Side-chain substitutions in a minibinder against a Demequina YCII-related domain-containing protein

The target was a YCII-related domain-containing protein from Demequina: MSLYAIHYTYDERADERAALRPEHLAHFRALADAGKVPAIGRYGDDLHPGALIIVDVDSLDEATAIVTEDPYVRAGLVPEHGIREWPAFGAWPGRDFPA

The starting design was this 81-residue minibinder: SNEQYLLVRTVTSPLTEEEIKESAMENKDVIESKSVDELVDMVMDFVKSNPEYAKYYDEQDLKLLKKYVNRKIKEVKEIVN

Backbone model:
Amino acid sequence: MSLYAIHYTYDERADERAALRPEHLAHFRALADAGKVPAIGRYGDDLHPGALIIVDVDSLDEATAIVTEDPYVRAGLVPEHGIREWPAFGAWPGRDFPA
Amino acid sequence: SNEQYLLVRTVTSPLTEEEIKESAMENKDVIESKSVDELVDMVMDFVKSNPEYAKYYDEQDLKLLKKYVNRKIKEVKEIVN
């Protein structure tokens, strides 16, 4: 198992993303419940809208399938994405570093 | 209501053009009888009052959703005319 960093680049269709957001988040909620998504979020700035999704999965193929099955991707609302293995360690939920 | 739920499904779900037409015709009487603003309010009230939907939207997301819903309501009114 390894961590993968998935980067989404969004375009100007924020209203279309808002309409599909429940389906998009339901997809990732199910994966998070299975322990496969330690973190997900939209970037906080407006200059380059996008999202970072961290997945804990067995392979790049599994990470790729998660992206392919995302309702945003299926609807063509993600013009560009990247997936990079990210063999990191550190604190997850609570956002605190260990003492 | 059933009419409110059908309207929400028609304008917020990832439907094909043909599915949108079918769904709009199923709710034709409501769509014809109300103004664009009234129909938009019906959709937004449902989303805001239903925690299963509302939990996914912060304040900015709701503004964006309303913009989308307004556009889709205009489209479905054209379909049923």

All structures and changes in binding were computed predictions, and none was checked by experiment.

Candidate 1. We began with Leu64→Asp, in the binder's fifth helix, which was predicted to bind better than the starting design. Leucine had rested against the target's Ala14, and aspartate did the same, so the contacts did not explain the gain. They did suggest that this spot had no need for a large hydrophobic side chain. The candidate became the incumbent, the design to build on and compare against.

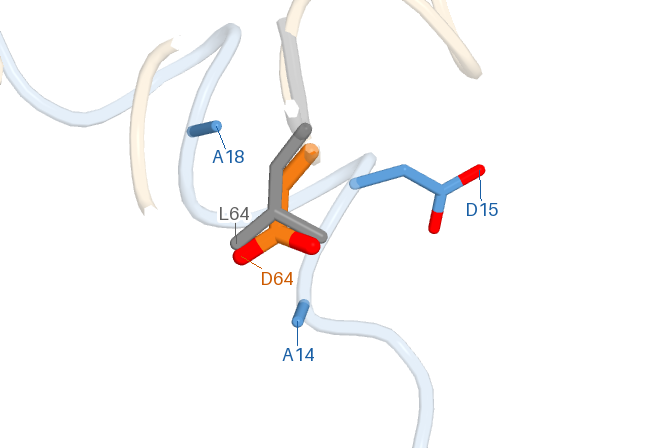
Leu64→Asp, with the old side chain in gray, the new one in orange, and the target's Ala14, Asp15 and Ala18 in blue. The close-ups each come from a single predicted structure, whose polar contacts are dashed; the description keeps to bonds found in a majority of the models.

Candidate 2. Pro14→Asp/Lys55→Ala/Tyr56→Phe/Asp61→Glu ranked far worse than the incumbent. Binder loop position 14 gave up most of its packing against the target's Leu20 and Glu23, and position 55 lost a hydrogen bond to the backbone of target Ala99. Phe56 kept the tyrosine's contacts, while Glu61 still formed salt bridges with the target's Arg21 and Arg42. The lost contacts or the longer acid could have been responsible, but this combination could not separate them.

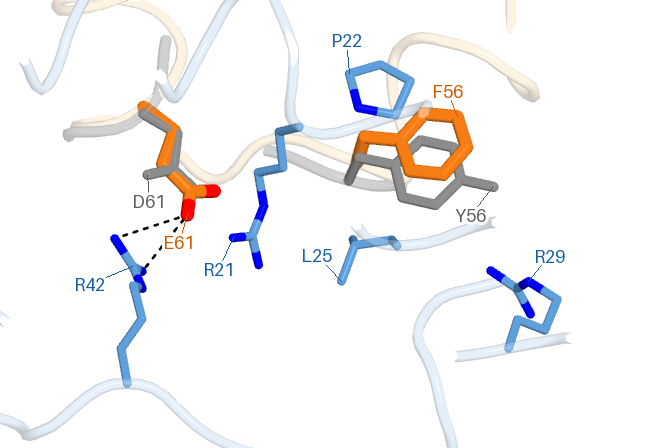
Tyr56→Phe and Asp61→Glu, shown with the target's Arg21, Pro22, Leu25 and Arg42.

Candidate 3. Next came Lys55→Arg/Tyr57→Trp/Asp61→Ser/Tyr68→Glu, and predicted binding was much worse. The binder could not be placed reliably, leaving only the old contacts to reason from. Serine removed the charge that had paired with the target's Arg21 and Arg42, and glutamate put an acid where Tyr68 had lain against the target's acidic Asp15 and Glu16. Either was a plausible liability, as was the extra bulk at binder position 57.

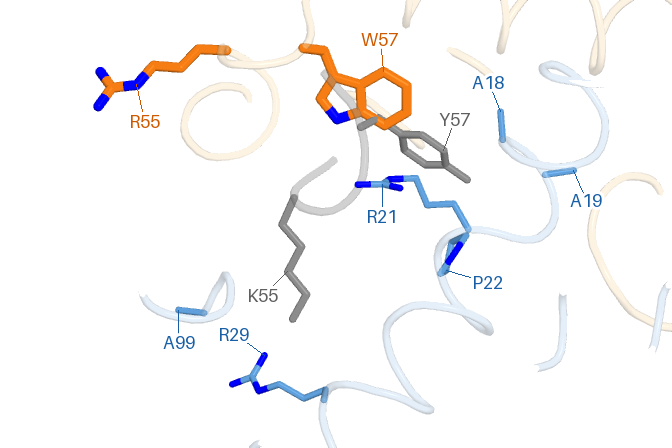
Tyr57→Trp and Lys55→Arg, overlaid on the incumbent's pose near the target's Ala18, Pro22, Arg29 and Ala99.

Candidate 4. The pair Pro14→Ala/Tyr68→His ranked worse. Alanine only grazed the target's Leu20 and lost the proline's contact with Glu23. In the binder's fifth helix, histidine still met the target's Asp15 and Ala19 but no longer covered Glu16. Both replacements were smaller than the originals, so reduced packing was a reasonable explanation, though neither could be blamed alone.

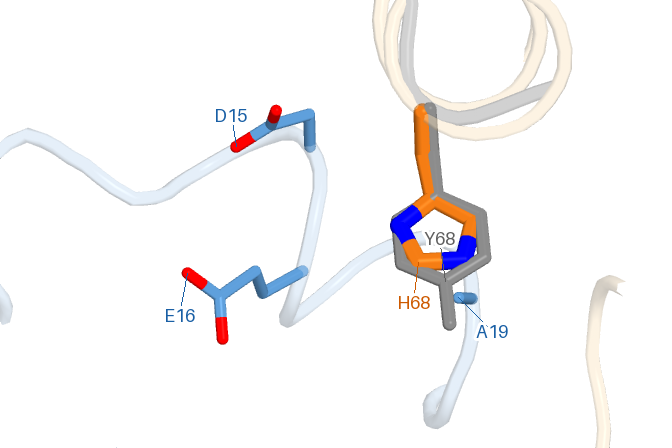
Tyr68→His beside the target's Asp15, Glu16 and Ala19.

Candidate 5. The single substitution Pro14→Lys left predicted binding about the same. The proline's packing against the target's Leu20 and Glu23 disappeared, and lysine merely brushed the target's Ala75. That suggested the loop's contacts were dispensable, and it shifted suspicion for the preceding result toward the binder's His68. The incumbent kept its proline.

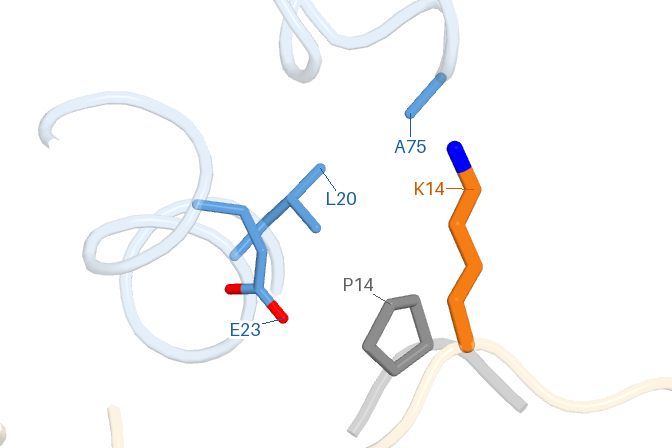
Pro14→Lys with the target's Leu20, Glu23 and Ala75.

Candidate 6. Tyr56→Met/Asp58→Asn was predicted to bind better. In the binder's fourth helix, flexible, hydrophobic methionine preserved the packing against the target's Pro22 and Leu25, along with the backbone hydrogen bond to Arg21. In the adjoining loop, Asn58 surrendered a salt bridge and scarcely reached the target's Arg42. Meanwhile, a close approach between the positively charged binder Lys55 and target Arg29 disappeared, which may have relieved some repulsion. The two substitutions could not be credited separately, and both entered the incumbent.

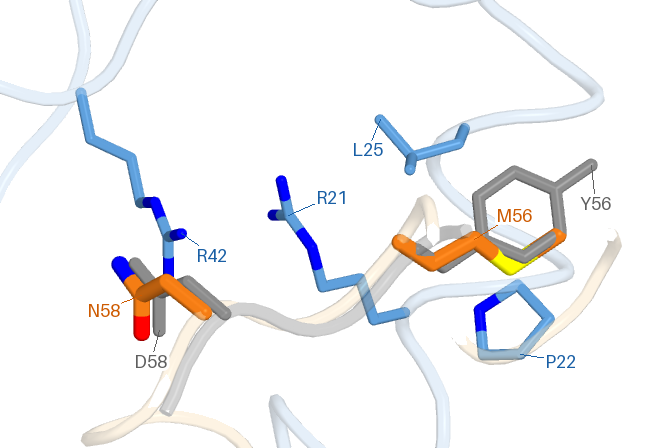
Tyr56→Met/Asp58→Asn facing the target's Arg21, Pro22, Leu25 and Arg42.

Candidate 7. With Tyr57→Asn/Asn58→Phe/Asp61→Glu/Tyr68→Asn, the design ranked far worse, and no trustworthy model of the complex emerged. The binder's Tyr57 had hydrogen-bonded to the backbone of target Ala18 and nestled against Ala18, Arg21 and Pro22. Its Tyr68 had covered the target's Asp15, Glu16 and Ala19. Small, polar asparagines probably could not replace those broad aromatic surfaces, although the other substitutions may also have contributed.

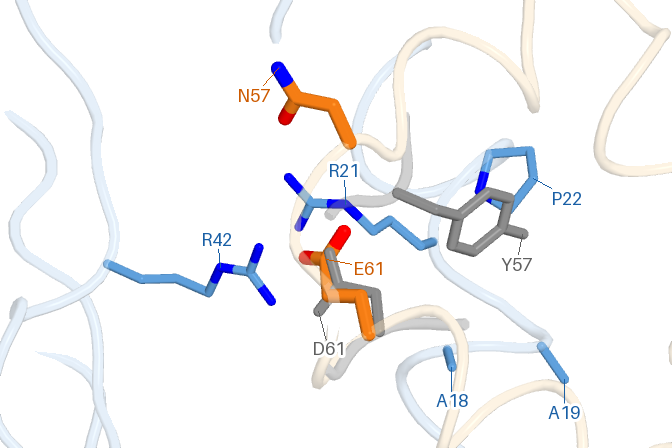
Tyr57→Asn and Asp61→Glu, superimposed on the incumbent's pose with the target's Ala18, Arg21, Pro22 and Arg42.

Candidate 8. Leu65→Val, in the binder's fifth helix, was predicted to bind far worse. Leucine had spanned the target's Ala18 and Ala19, whereas valine reached only Ala18. A new contact between binder Tyr53 and target Pro22 evidently did not compensate. Alanines project very little from a helix, so covering them probably depended on leucine's reach and shape. Valine, which branches close to the backbone, is also less at home in a helix.

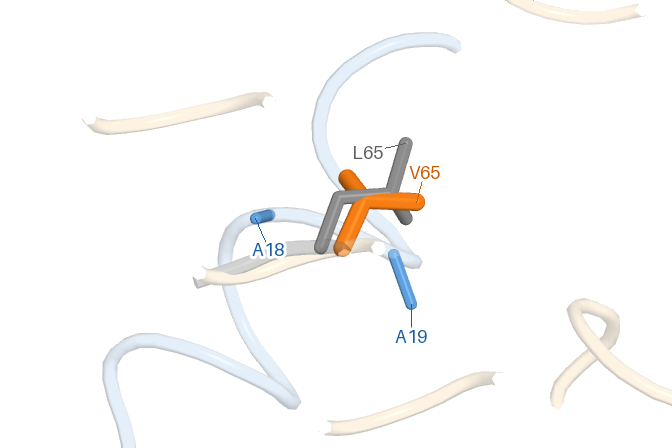
Leu65→Val opposite the target's Ala18 and Ala19.

Candidate 9. Further along the same helix, Lys67→Asn ranked about level with the incumbent. Lysine had leaned against the target's Asp15 without forming a salt bridge, and asparagine made only a glancing contact there. That packing apparently contributed little, despite the opposite charges. The substitution was not carried forward.

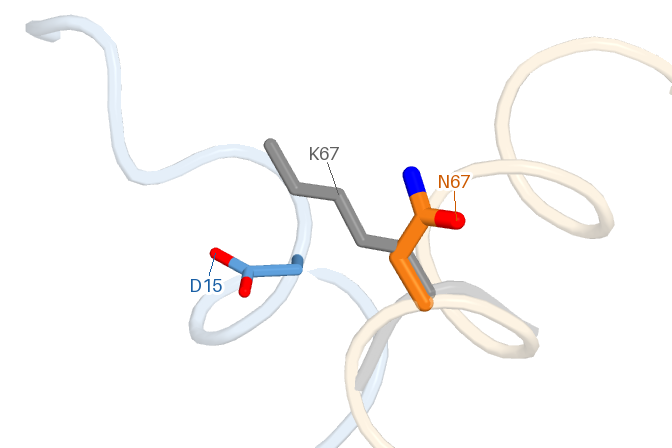
Lys67→Asn next to the target's Asp15.

Candidate 10. For Met56→Ala/Asp64→Glu/Lys67→Arg/Arg71→Gln, predicted binding was worse. Binder Ala56 retained the backbone hydrogen bond to the target's Arg21 and the contact with Pro22, but fell short of Leu25. Around the target's Asp15, the binder's Glu64 added packing and Arg67 gained a salt bridge, while Gln71 lost the one that arginine had made. The gains apparently failed to cover the losses at positions 56 and 71.

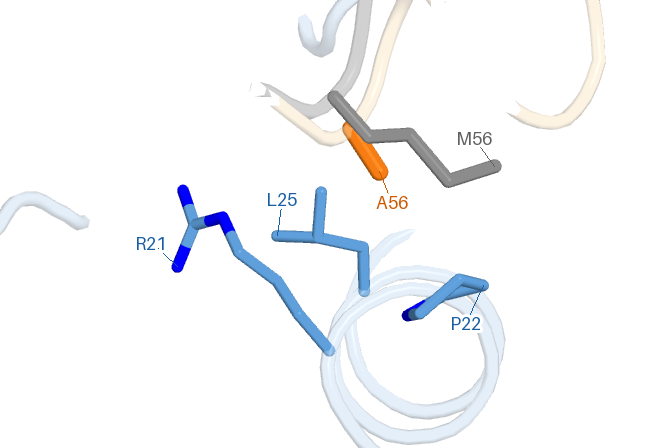
Met56→Ala with the target's Arg21, Pro22 and Leu25.

Candidate 11. Asn58→Tyr/Asp61→Thr/Asp64→Phe/Leu65→Ile ranked much worse, and its position on the target was too uncertain to reveal new contacts. Threonine lacked the charge with which the binder's Asp61 had engaged the target's Arg21 and Arg42. Isoleucine brought valine-like branching to position 65, and phenylalanine displaced the aspartate favored earlier at 64. Any of these could have hurt.

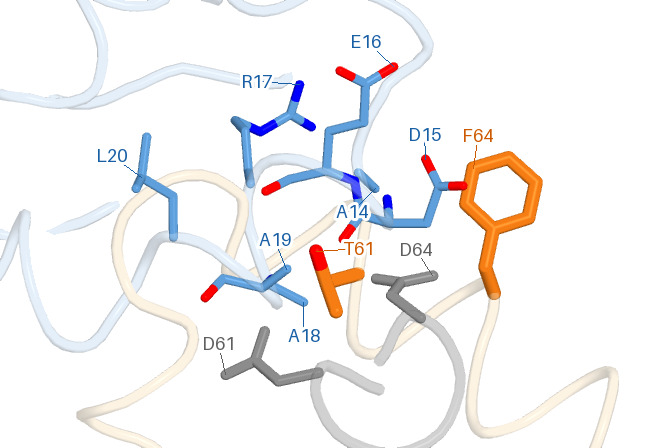
Asp61→Thr and Asp64→Phe, placed in the incumbent's pose along the target stretch from Ala14 to Leu20.

Candidate 12. Thr12→Trp/Met56→Asp/Leu65→Tyr/Tyr68→Met was predicted to bind far worse. The contacts offered no explanation. In the binder's first helix, Trp12 traded a faint touch on the target's Ala19 for packing and a hydrogen bond with Glu23. Binder Asp56 added a salt bridge to target Arg29, and positions 65 and 68 kept their partners. Perhaps a charge beside the target's nonpolar Pro22 and Leu25 was costly, or tyrosine fitted poorly in leucine's place.

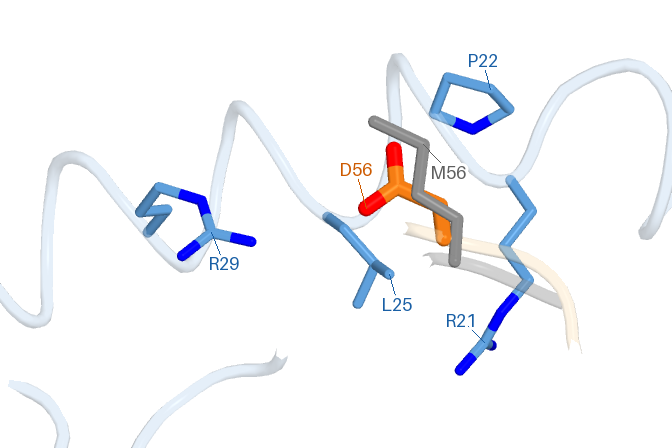
Met56→Asp among the target's Arg21, Pro22, Leu25 and Arg29.

Candidate 13. The set Tyr57→Asp/Asp61→Tyr/Lys67→His/Arg71→Ala ranked far worse and yielded no dependable bound arrangement. It removed the binder ring that had sat against the target's Ala18, Arg21 and Pro22, together with the charges that had paired with the target's Arg21, Arg42 and Asp15. Stripping packing and charge pairing at once probably left too little to hold the binder in place.

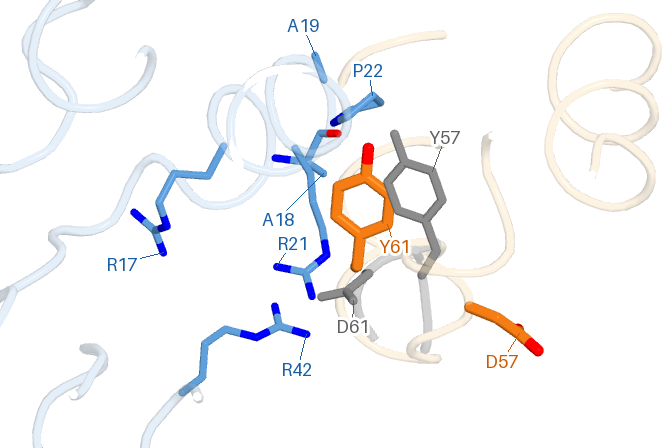
Asp61→Tyr and Tyr57→Asp, mapped onto the incumbent's pose beside the target's Ala18, Arg21, Pro22 and Arg42.

Candidate 14. Tyr57→His/Asn58→Ile, confined to the loop before the binder's fifth helix, was predicted to bind much worse. Again the complex could not be modelled with confidence. Binder Asn58 had hardly engaged the target, which made the loss of Tyr57 the likelier cause, since the shorter histidine would struggle to reproduce its hydrogen bond to the backbone of target Ala18. An effect of isoleucine on the loop's shape remained possible.

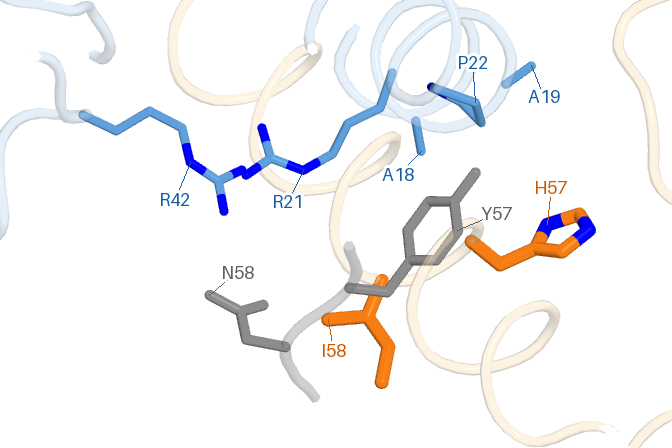
Tyr57→His/Asn58→Ile, overlaid on the incumbent's pose with the target's Ala18, Arg21, Pro22 and Arg42.

Candidate 15. Ile20→Lys/Asn27→Gln/Asn50→Asp/Arg71→Lys ranked better. Binder positions 20 and 27, in the second helix, and 50, in a loop, had no persistent contact with the target before or after. Lys71 maintained the salt bridge that arginine had formed with the target's Asp15. The contacts therefore left the gain unexplained, and it may have reflected the binder's own fold or surface charge. All four substitutions passed into the incumbent.

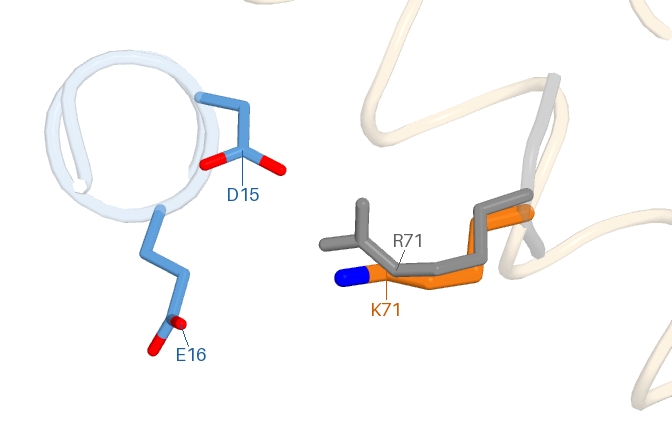
Arg71→Lys near the target's Asp15 and Glu16.

Candidate 16. Taken alone, Asp61→Glu was predicted to bind far worse. From the binder's fifth helix, aspartate had bridged to the target's Arg21 and Arg42, but glutamate engaged only Arg21. The charge was unchanged, so the extra methylene group probably spoiled the fit. Glutamate had reached both arginines in candidate 2, which also fared badly, hinting that reaching them was not enough without aspartate's compact geometry.

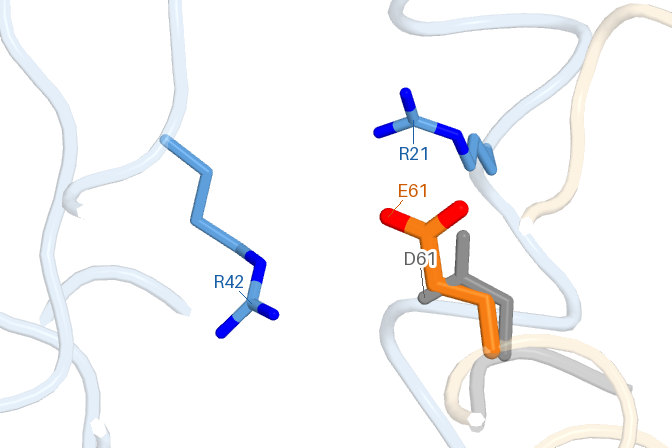
Asp61→Glu with the target's Arg21 and Arg42.

Candidate 17. Leu65→Ser ranked far worse, with no reliable placement of the binder on the target. A small, polar serine offered little to replace leucine's hydrophobic cover over the target's Ala18 and Ala19. Together with the valine result, this suggested that the interface depended heavily on filling that space.

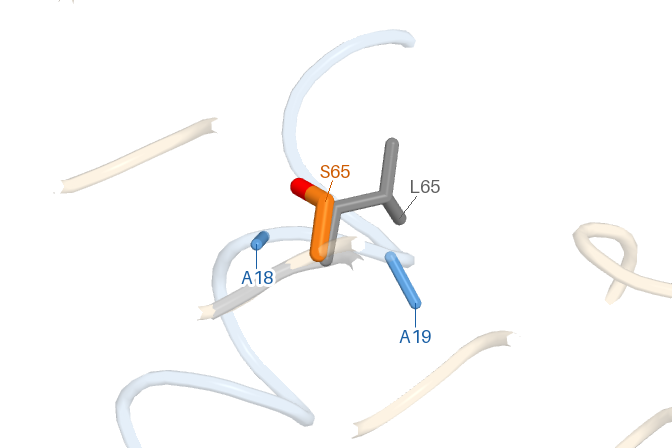
Leu65→Ser, set into the incumbent's pose opposite the target's Ala18 and Ala19.

The best design overall was candidate 15, which carried Ile20→Lys/Asn27→Gln/Asn50→Asp/Tyr56→Met/Asp58→Asn/Leu64→Asp/Arg71→Lys. It was predicted to bind far better than the starting design, and its interface was modelled with confidence.

Its sequence was: SNEQYLLVRTVTSPLTEEEKKESAMEQKDVIESKSVDELVDMVMDFVKSDPEYAKMYNEQDLKDLKKYVNKKIKEVKEIVN

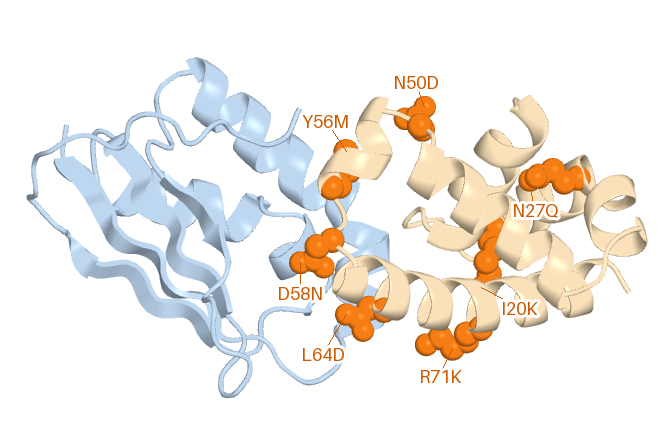
The whole final complex, with the target in pale blue, the binder in pale orange, and side chains that differ from the start as orange spheres.

So what did this target want from a binder? The predictions favored one that covered the target's helical surface from Ala14 to Leu25 and reached Arg42 on a strand. The clearest preferences, each isolated by single substitution, were for binder Asp61, a short acid paired with the target's Arg21 and Arg42, and binder Leu65, a hydrophobic side chain spanning the target's Ala18 and Ala19.

With less certainty, because they were only changed in combinations, the predictions favored tyrosine at binder position 57 to pack and hydrogen-bond at target Ala18, and tyrosine at 68 to lie across target Asp15, Glu16 and Ala19. They also favored a long nonpolar side chain such as methionine at binder position 56, against target Pro22 and Leu25, and a positive charge at binder position 71, facing target Asp15. Elsewhere on the binder, aspartate was preferred to leucine at 64, position 58 could do without its salt bridge, and positions 14 and 67 each tolerated a change.

The predictions argued against lengthening or neutralizing the binder's Asp61, shortening its Leu65, or replacing its tyrosines at 57 and 68. Even conservative substitutions were costly at 61 and 65, and added hydrogen bonds or salt bridges did not guarantee better predicted binding.